# Antibody Fv variants against the sulfurtransferase GlpE

Target, the bacterial thiosulfate sulfurtransferase GlpE: MAKNHSPRFLEIVNSAKSRVPECTVQDVKSRRDKGEEFILIDVREDKEFNKGRIPGAIHLGKGIIERDVEQLVPDTSTLLILYCGGGFRSALAADNLQTMGYTNVISMDGGFSGWKSADYEIETE

Starting antibody Fv: VH: QVQLVQSGAEVKKPGSSVKVSCKASGYTFTFHTISWVRQAPGQGLEYLGYIQPKSGFTNYNDKFKGRVTITADKSTSTAYMELSSLRSEDTAVYYCARLVLLPVGGYRAVWGQGTMVTVSS VL: DVVMTQSPLSLPVTLGQPASISCRSSQSVNERYANLFLYWFQQRPGQSPRRLIYKASKLDSGVPDRFSGSGSGTDFTLKISRVEAEDVGVYYCMQLHLGQLTFGQGTKLEIK

This is the structural model for those sequences.
Amino acid sequence: MAKNHSPRFLEIVNSAKSRVPECTVQDVKSRRDKGEEFILIDVREDKEFNKGRIPGAIHLGKGIIERDVEQLVPDTSTLLILYCGGGFRSALAADNLQTMGYTNVISMDGGFSGWKSADYEIETE
Amino acid sequence: QVQLVQSGAEVKKPGSSVKVSCKASGYTFTFHTISWVRQAPGQGLEYLGYIQPKSGFTNYNDKFKGRVTITADKSTSTAYMELSSLRSEDTAVYYCARLVLLPVGGYRAVWGQGTMVTVSS
Amino acid sequence: DVVMTQSPLSLPVTLGQPASISCRSSQSVNERYANLFLYWFQQRPGQSPRRLIYKASKLDSGVPDRFSGSGSGTDFTLKISRVEAEDVGVYYCMQLHLGQLTFGQGTKLEIK
Repeated sequence: MAKNHSPRFLEIVNSAKSRVPECTVQDVKSRRDKGEEFILIDVREDKEFNKGRIPGAIHLGKGIIERDVEQLVPDTSTLLILYCGGGFRSALAADNLQTMGYTNVISMDGGFSGWKSADYEIETE
Repeated sequence: QVQLVQSGAEVKKPGSSVKVSCKASGYTFTFHTISWVRQAPGQGLEYLGYIQPKSGFTNYNDKFKGRVTITADKSTSTAYMELSSLRSEDTAVYYCARLVLLPVGGYRAVWGQGTMVTVSS
Repeated sequence: DVVMTQSPLSLPVTLGQPASISCRSSQSVNERYANLFLYWFQQRPGQSPRRLIYKASKLDSGVPDRFSGSGSGTDFTLKISRVEAEDVGVYYCMQLHLGQLTFGQGTKLEIK
């Protein structure tokens, strides 16, 4: 059964998605395989990240990413690809980073769930 | 075979400028930053700055702000570092490097062979 | 301004014995992120430096597993479990903080 999201949450997510470029899990896999430099950011909660993540992902939870991203990524033109569980939290985060002046931010639609469904490599360490 | 090949040694007088080139091959030049690091004789490594070739964004060590300029030519896959108002203490081997600053793994860091710059009267 | 302080600066070691090099940052980076941007480099005599370790503890491809890195916050350590002749050289820690790269002074490893 697909998750039921509240109507007001969907409203802000759909609004953010209209302003934020999105990509697929396959696109991220392809960029990684080609050696393209980008930063992959997991915006899920600590417990989610600790259980497993996409290899090489940096953890910046949705609740803190706006505060902390400049410390890690001072170059606002750096390619950032954000993911969460399904692509909703990451769309909201990406929208806020664009407002902060980050010009190359993409939300990965399908999120970690989509990555697992594609049977791609997972890091659990 | 990721390679960074630098221009040859230079002898310069105090007060002049030097421009060192760094030609990249074996990867897509715009995918990674190029950093510049120097090493004076018998001394440790010292960061000068980096460039992101895709955007042209640069970051400089504050110690060298105003004297160092880093550029990139995408058409030739070549980065350049220019240091002005040279002093004798600028005598060093200058390296370019693909350090893979962000993200921090999965790709090899590669250094150029180094360019000796000697500043003497 | 961040200063990275290495200890010792000179490290003579008997072949086959362990070696340990410490690195201390003068400025506390957020503990959550400190390890992400801590690196170790090796420079053999007459050669360009080579990265050994990233994320404080992750070995680069082709680096022997006798090398290991550890630490967090402001205190980091590089260890070699059994020193071999090819390990002679100078070892540098480096930290990226707010877009600035800072190297330690270097530790010269020599065989006794």

The modelled site on GlpE includes a stretch from Arg32 to Leu40, which runs from a helix through a loop into a strand. Nearby lie the hydrophobic Ile58, Leu60 and Leu72 and the polar Asp46, Asp68, Asp75 and Ser77. Antibody residues are labelled VH or VL and numbered sequentially along each chain.

All structures and binding changes here are computed predictions, not measurements. Each variant is made from the running best and compared with it.

## VL lysine 58 to asparagine

Mutating VL lysine 58 to asparagine, in CDR-L2, lowers predicted affinity. The mutation removes a positive charge, but neither this variant nor the starting design can be placed reliably on GlpE, so contacts cannot explain the result. The starting design remains the running best.

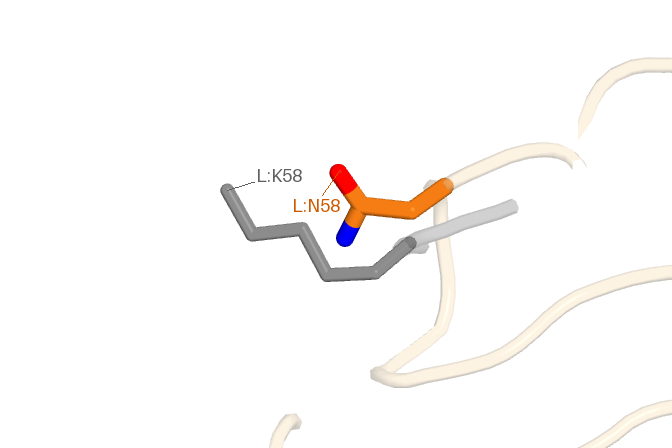
VL lysine 58 to asparagine, with the old binder laid onto the new pose, the old side chain gray and the new one orange; target residues, blue in close-ups, are too distant to be drawn here. Throughout, dashed lines are the polar contacts of just the one model drawn; the text counts only contacts that most of the models share.

## VH phenylalanine 57 to lysine and VL lysine 55 to asparagine

A variant pairing VH phenylalanine 57 to lysine in CDR-H2 with VL lysine 55 to asparagine in CDR-L2 underperforms in silico. Its placement on the target is again uncertain, and the effects of the two mutations cannot be separated. Neither is kept.

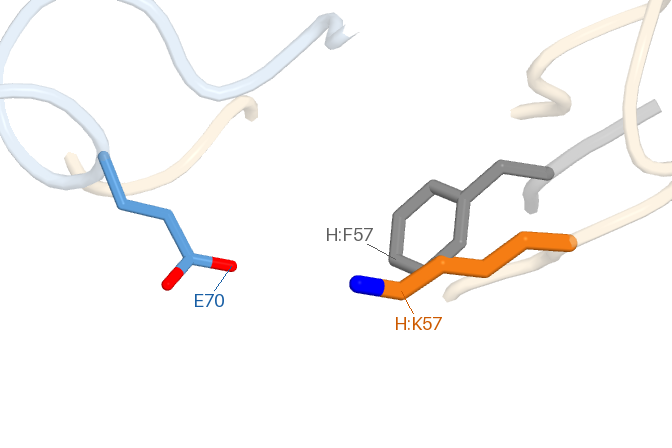
VH phenylalanine 57 to lysine near target Glu70, with the old binder laid onto the new pose.

## VH phenylalanine 57 to asparagine

With VH phenylalanine 57 to asparagine alone, computed binding goes up. The Fv now settles into a well-defined pose, in which VH Asn57 hydrogen bonds to target Asp75 and Ser77. A small amide can donate and accept hydrogen bonds, which probably suits this polar loop better than a phenyl ring does. This variant becomes the running best.

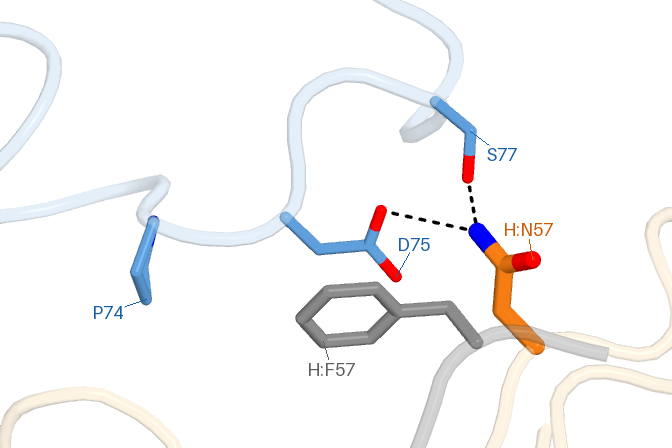
VH phenylalanine 57 to asparagine beside target Pro74, Asp75 and Ser77.

## VH phenylalanine 31 to arginine

Changing VH phenylalanine 31 to arginine, in CDR-H1, is predicted to diminish binding. The phenylalanine rests against target Lys34, Gly35 and Glu36, and its backbone hydrogen bonds to that of target Glu37. With arginine, the model no longer finds a dependable pose. Although the neighbouring glutamates offer a complementary charge, the ring's packing seems to matter more, and VH Phe31 stays.

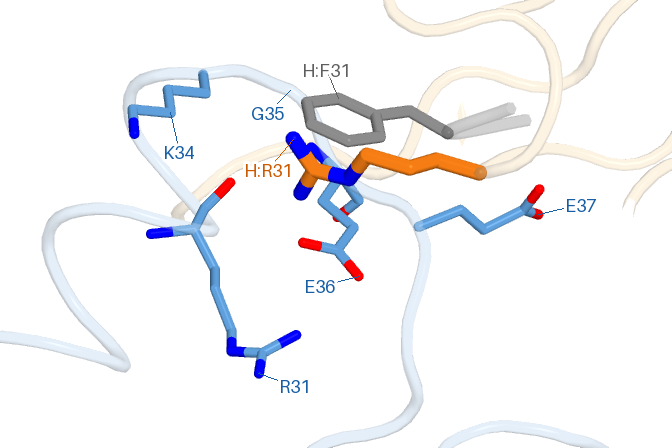
VH phenylalanine 31 to arginine, with the variant laid onto the earlier design's pose near target Lys34, Gly35, Glu36 and Glu37.

## VL leucine 98 to phenylalanine

The mutation of VL leucine 98 to phenylalanine, in CDR-L3, leaves predicted affinity about the same. Leucine lies against target Gln71, and the larger ring reaches target Glu70 as well. Extra nonpolar contact with these polar side chains apparently adds little. The running best keeps its leucine.

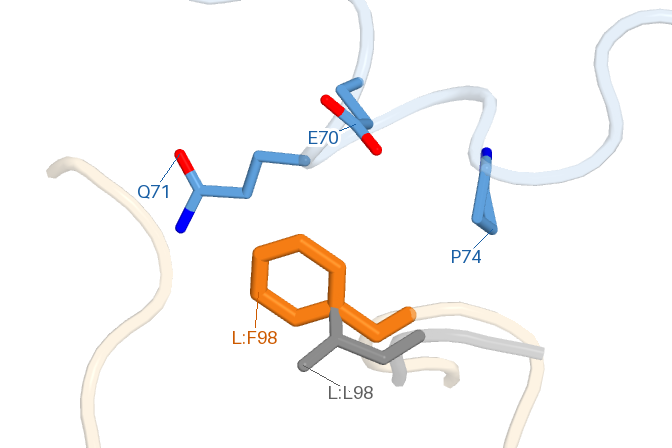
VL leucine 98 to phenylalanine with target Glu70, Gln71 and Pro74.

## VH glutamine 52 to lysine and VL arginine 32 to phenylalanine

The combination of VH glutamine 52 to lysine in CDR-H2 and VL arginine 32 to phenylalanine in CDR-L1 is inferior by the score. In the running best, VH Gln52 only grazes target Asp75, Ser77 and Thr78, while VL Arg32 forms a salt bridge with target Asp46. The variant has no reliable pose. Losing that charge pair is a plausible cause, but neither mutation is tested alone, and both are dropped.

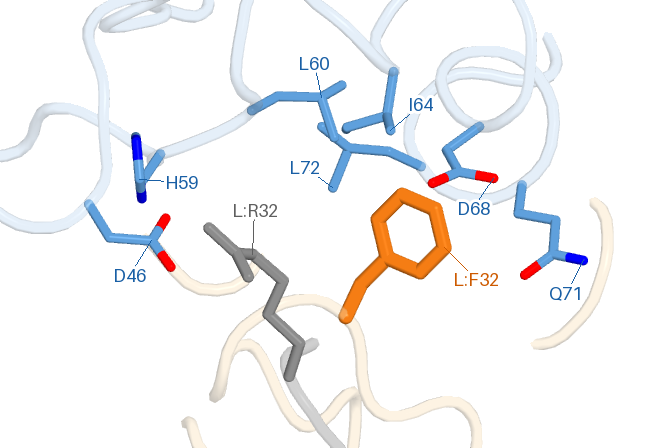
VL arginine 32 to phenylalanine among target residues including Asp46, Leu60, Ile64 and Asp68.

## VH proline 103 to glycine

Mutating VH proline 103 to glycine, in CDR-H3, is predicted to boost binding. Proline sits against target Ile58, whereas glycine makes only glancing contact with target Glu37 and Phe38. Its neighbour VH Val104, however, gains packing against target Arg32. Removing the proline ring may free the backbone so that the loop fits better as a whole. The glycine is carried forward.

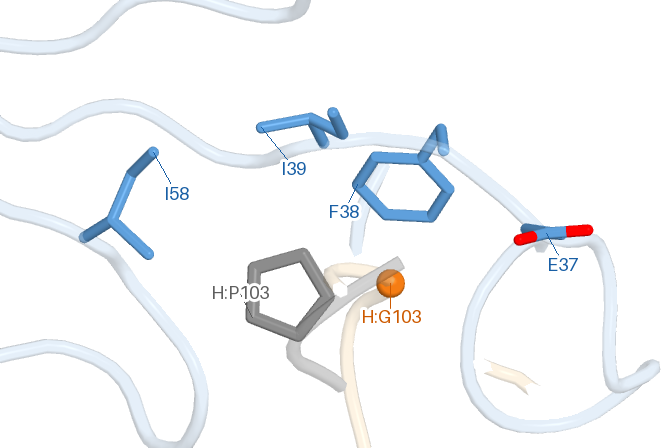
VH proline 103 to glycine beside target Glu37, Phe38, Ile39 and Ile58.

## VH tyrosine 107 to serine

With VH tyrosine 107 to serine, also in CDR-H3, predicted affinity is much higher. The tyrosine hydrogen bonds to the backbone of target Arg32 and Gly35 and leans on that glycine. Serine makes no consistent contact with GlpE, but VH Val104 now reaches target Gly56.

The contacts alone hardly explain so large a gain. One possibility is that the bulky ring keeps the rest of the loop from seating well, at a cost greater than its own interactions repay. VH Ser107 joins the running best.

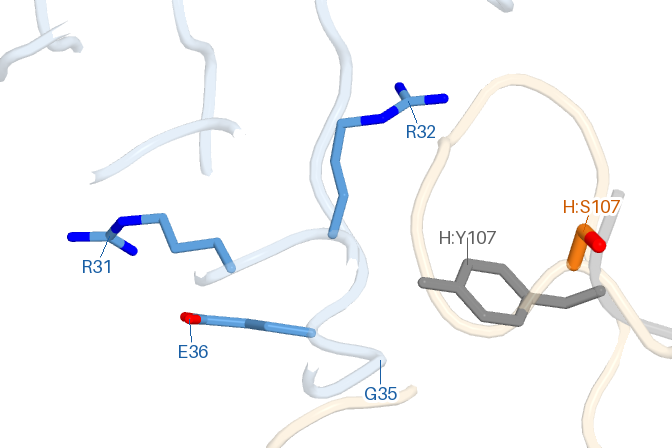
VH tyrosine 107 to serine with target Arg31, Arg32, Gly35 and Glu36.

## VH glycine 105 to lysine

On changing VH glycine 105 to lysine, computed binding goes down sharply. This CDR-H3 glycine only skims target Arg32, Gly35, Glu36 and Glu37. Lysine forms a salt bridge with target Asp33, but it also presses against target Arg32, bringing like charges together.

Although VH Asn57 picks up a hydrogen bond to target Asp75, VH Val104 loses its backbone hydrogen bond with target Phe38 and its packing against target Leu40 and Gly56. Repulsion and a displaced loop probably outweigh the gains, and the glycine stays.

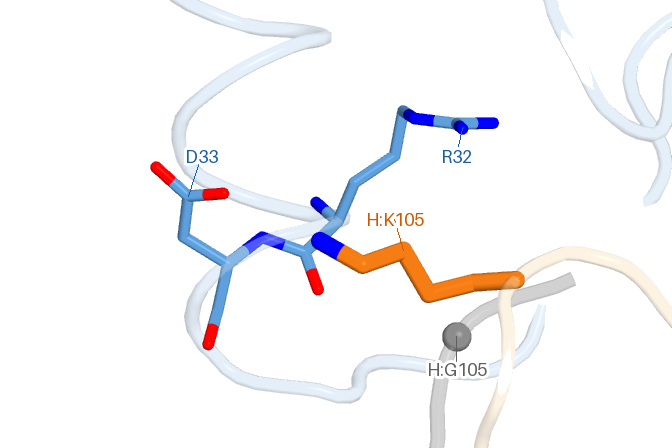
VH glycine 105 to lysine near target Arg32 and Asp33, with the old binder laid onto the new pose.

## VH glutamine 52 to asparagine and VH lysine 54 to arginine

A variant with VH glutamine 52 to asparagine and VH lysine 54 to arginine, both in CDR-H2, outperforms the running best in silico. By this stage VH Gln52 hydrogen bonds to target Asp75, Ser77 and Thr78, and the shorter asparagine merely brushes the first two. At VH position 54, lysine scarcely reaches target Glu36, whereas arginine forms a salt bridge with it.

Nearby, VH Ser55 gains a hydrogen bond to target Ser77, and VH Asn57 gains one to target Asp75. The backbone hydrogen bond from VH Thr33 to target Glu37 is lost, as is the contact of VH Val104 with target Leu40. The benefit may come from the salt bridge, the redistributed hydrogen bonds or both. The two mutations are carried forward together.

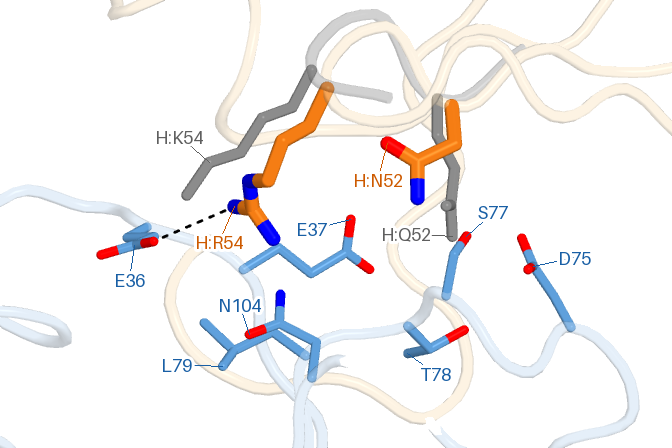
VH glutamine 52 to asparagine and VH lysine 54 to arginine, with target residues including Glu36, Asp75, Ser77 and Thr78.

## VH valine 104 to tyrosine

Predicted affinity is lower with VH valine 104 to tyrosine. Valine nestles against target Arg32, Phe38 and Gly56, and its backbone hydrogen bonds to that of Phe38. Tyrosine still contacts target Arg32 and Phe38 and adds a hydrogen bond to the Arg32 backbone, but it gives up the Gly56 contact and the backbone pairing.

Hydrogen bonds gained between VH Thr33 and target Glu37, and between VH Ser107 and target Gly35, do not make up the difference. A compact side chain probably lets the two backbones approach more closely, and valine is retained.

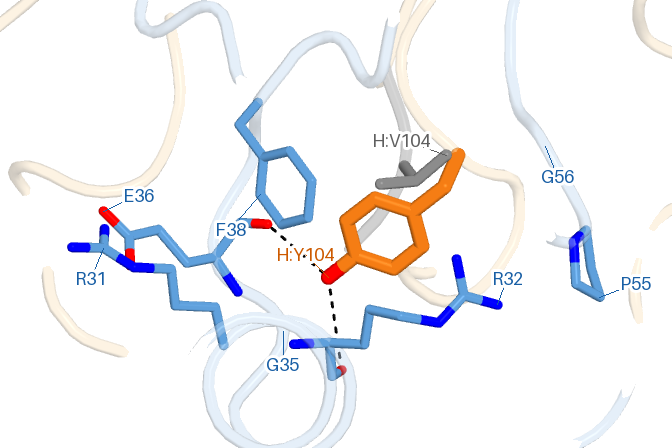
VH valine 104 to tyrosine among target residues including Arg32, Phe38, Pro55 and Gly56.

## VH arginine 54 to tyrosine

The variant carrying VH arginine 54 to tyrosine is inferior by the score. The salt bridge with target Glu36 gives way to faint contact with target Ser77 and Asn104. VH Asn52 gains a hydrogen bond to target Asp75, while VH Val104 loses contact with target Arg32. The result suggests that the charge pair is useful and that a neutral ring cannot replace it. The running best keeps VH Arg54.

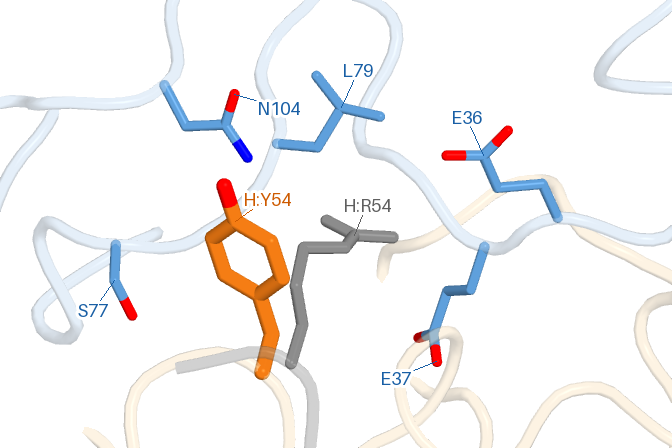
VH arginine 54 to tyrosine with target Glu36, Glu37, Ser77, Leu79 and Asn104.

## VL tyrosine 33 to leucine

Changing VL tyrosine 33 to leucine, in CDR-L1, is predicted to diminish binding greatly. Tyrosine lies against target Leu60, Asp68 and Leu72 and hydrogen bonds to Asp68, while leucine manages only a light touch on target Gln71. VL Arg32 switches its salt bridge from target Asp46 to Asp68, and VH Val104 comes away from target Arg32. Hydrophobicity alone seems insufficient for a patch that mixes leucines with a carboxylate. The mutation is not kept.

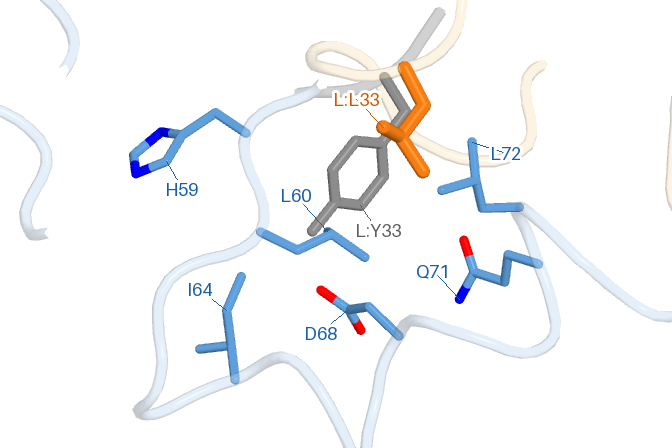
VL tyrosine 33 to leucine beside target residues including Leu60, Asp68, Gln71 and Leu72.

## VL tyrosine 33 to threonine

With VL tyrosine 33 to threonine, computed binding goes down steeply. Threonine retains contact with target Leu72 but loses the packing against target Leu60 and Asp68, along with the hydrogen bond. VH Ser107 gains a hydrogen bond to the backbone of target Gly35, yet VH Leu102 parts from target Leu72 and VH Val104 from target Arg32.

Taken with the leucine variant, this suggests that the position needs the reach and broad face of the ring, perhaps with the hydroxyl at its tip. VL Tyr33 stays.

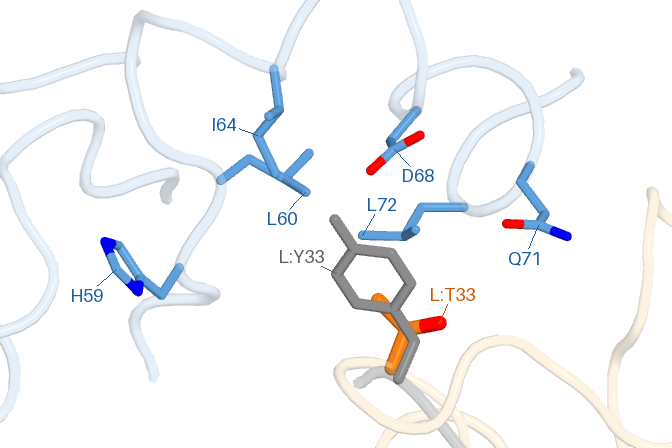
VL tyrosine 33 to threonine beside target residues including Leu60, Ile64, Asp68 and Leu72.

## The overall best design

The best design of the series by predicted affinity: VH: QVQLVQSGAEVKKPGSSVKVSCKASGYTFTFHTISWVRQAPGQGLEYLGYINPRSGNTNYNDKFKGRVTITADKSTSTAYMELSSLRSEDTAVYYCARLVLLGVGGSRAVWGQGTMVTVSS VL: DVVMTQSPLSLPVTLGQPASISCRSSQSVNERYANLFLYWFQQRPGQSPRRLIYKASKLDSGVPDRFSGSGSGTDFTLKISRVEAEDVGVYYCMQLHLGQLTFGQGTKLEIK

It carries five mutations, all in VH: glutamine 52 to asparagine, lysine 54 to arginine, phenylalanine 57 to asparagine, proline 103 to glycine and tyrosine 107 to serine. It far outperforms the starting design in silico, and its interface is predicted with confidence.

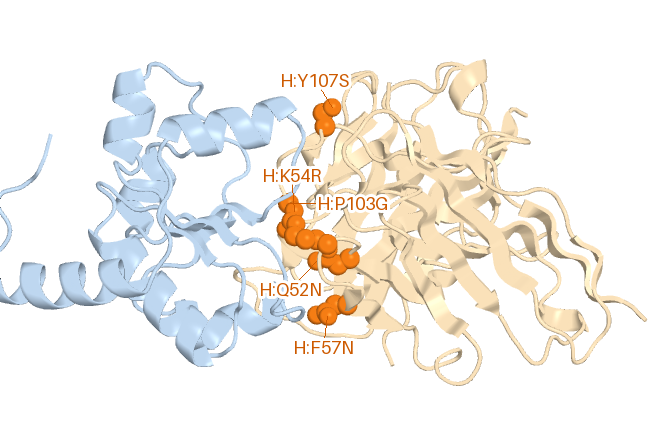
The whole final complex, with GlpE pale blue, the Fv pale orange and the side chains that differ from the start as orange spheres.

## What GlpE wants from a binder

The predictions favor nonpolar packing around target Leu72. VL Tyr33 covers it together with target Leu60 and hydrogen bonds to target Asp68. VL Phe37 also meets target Leu72, and VH Leu102 links it with target Ile39 and Ile58, though neither of these two positions is varied here.

Along the target stretch from Arg32 to Phe38, they favor a close backbone fit. VH Phe31 pairs its backbone with target Glu37, supported by hydrogen bonds from VH His32, and the compact VH Val104 pairs with target Phe38. Small residues at VH 103, 105 and 107 appear to give CDR-H3 room to settle.

Around this core, the favored side chains complement the target's acidic and polar groups. Arginines at VH 54 and VL 32 pair with target Glu36 and Asp46 respectively, while the short, polar VH Ser55 and Asn57 engage the target loop bearing Asp75 and Ser77.

The predictions disfavor bulky rings at VH 104 and 107, a positive charge at VH 105 beside target Arg32, arginine at VH 31, a neutral ring at VH 54, and smaller replacements for VL Tyr33. A new salt bridge or hydrogen bond tends not to raise computed binding when it dislodges the contacts around it.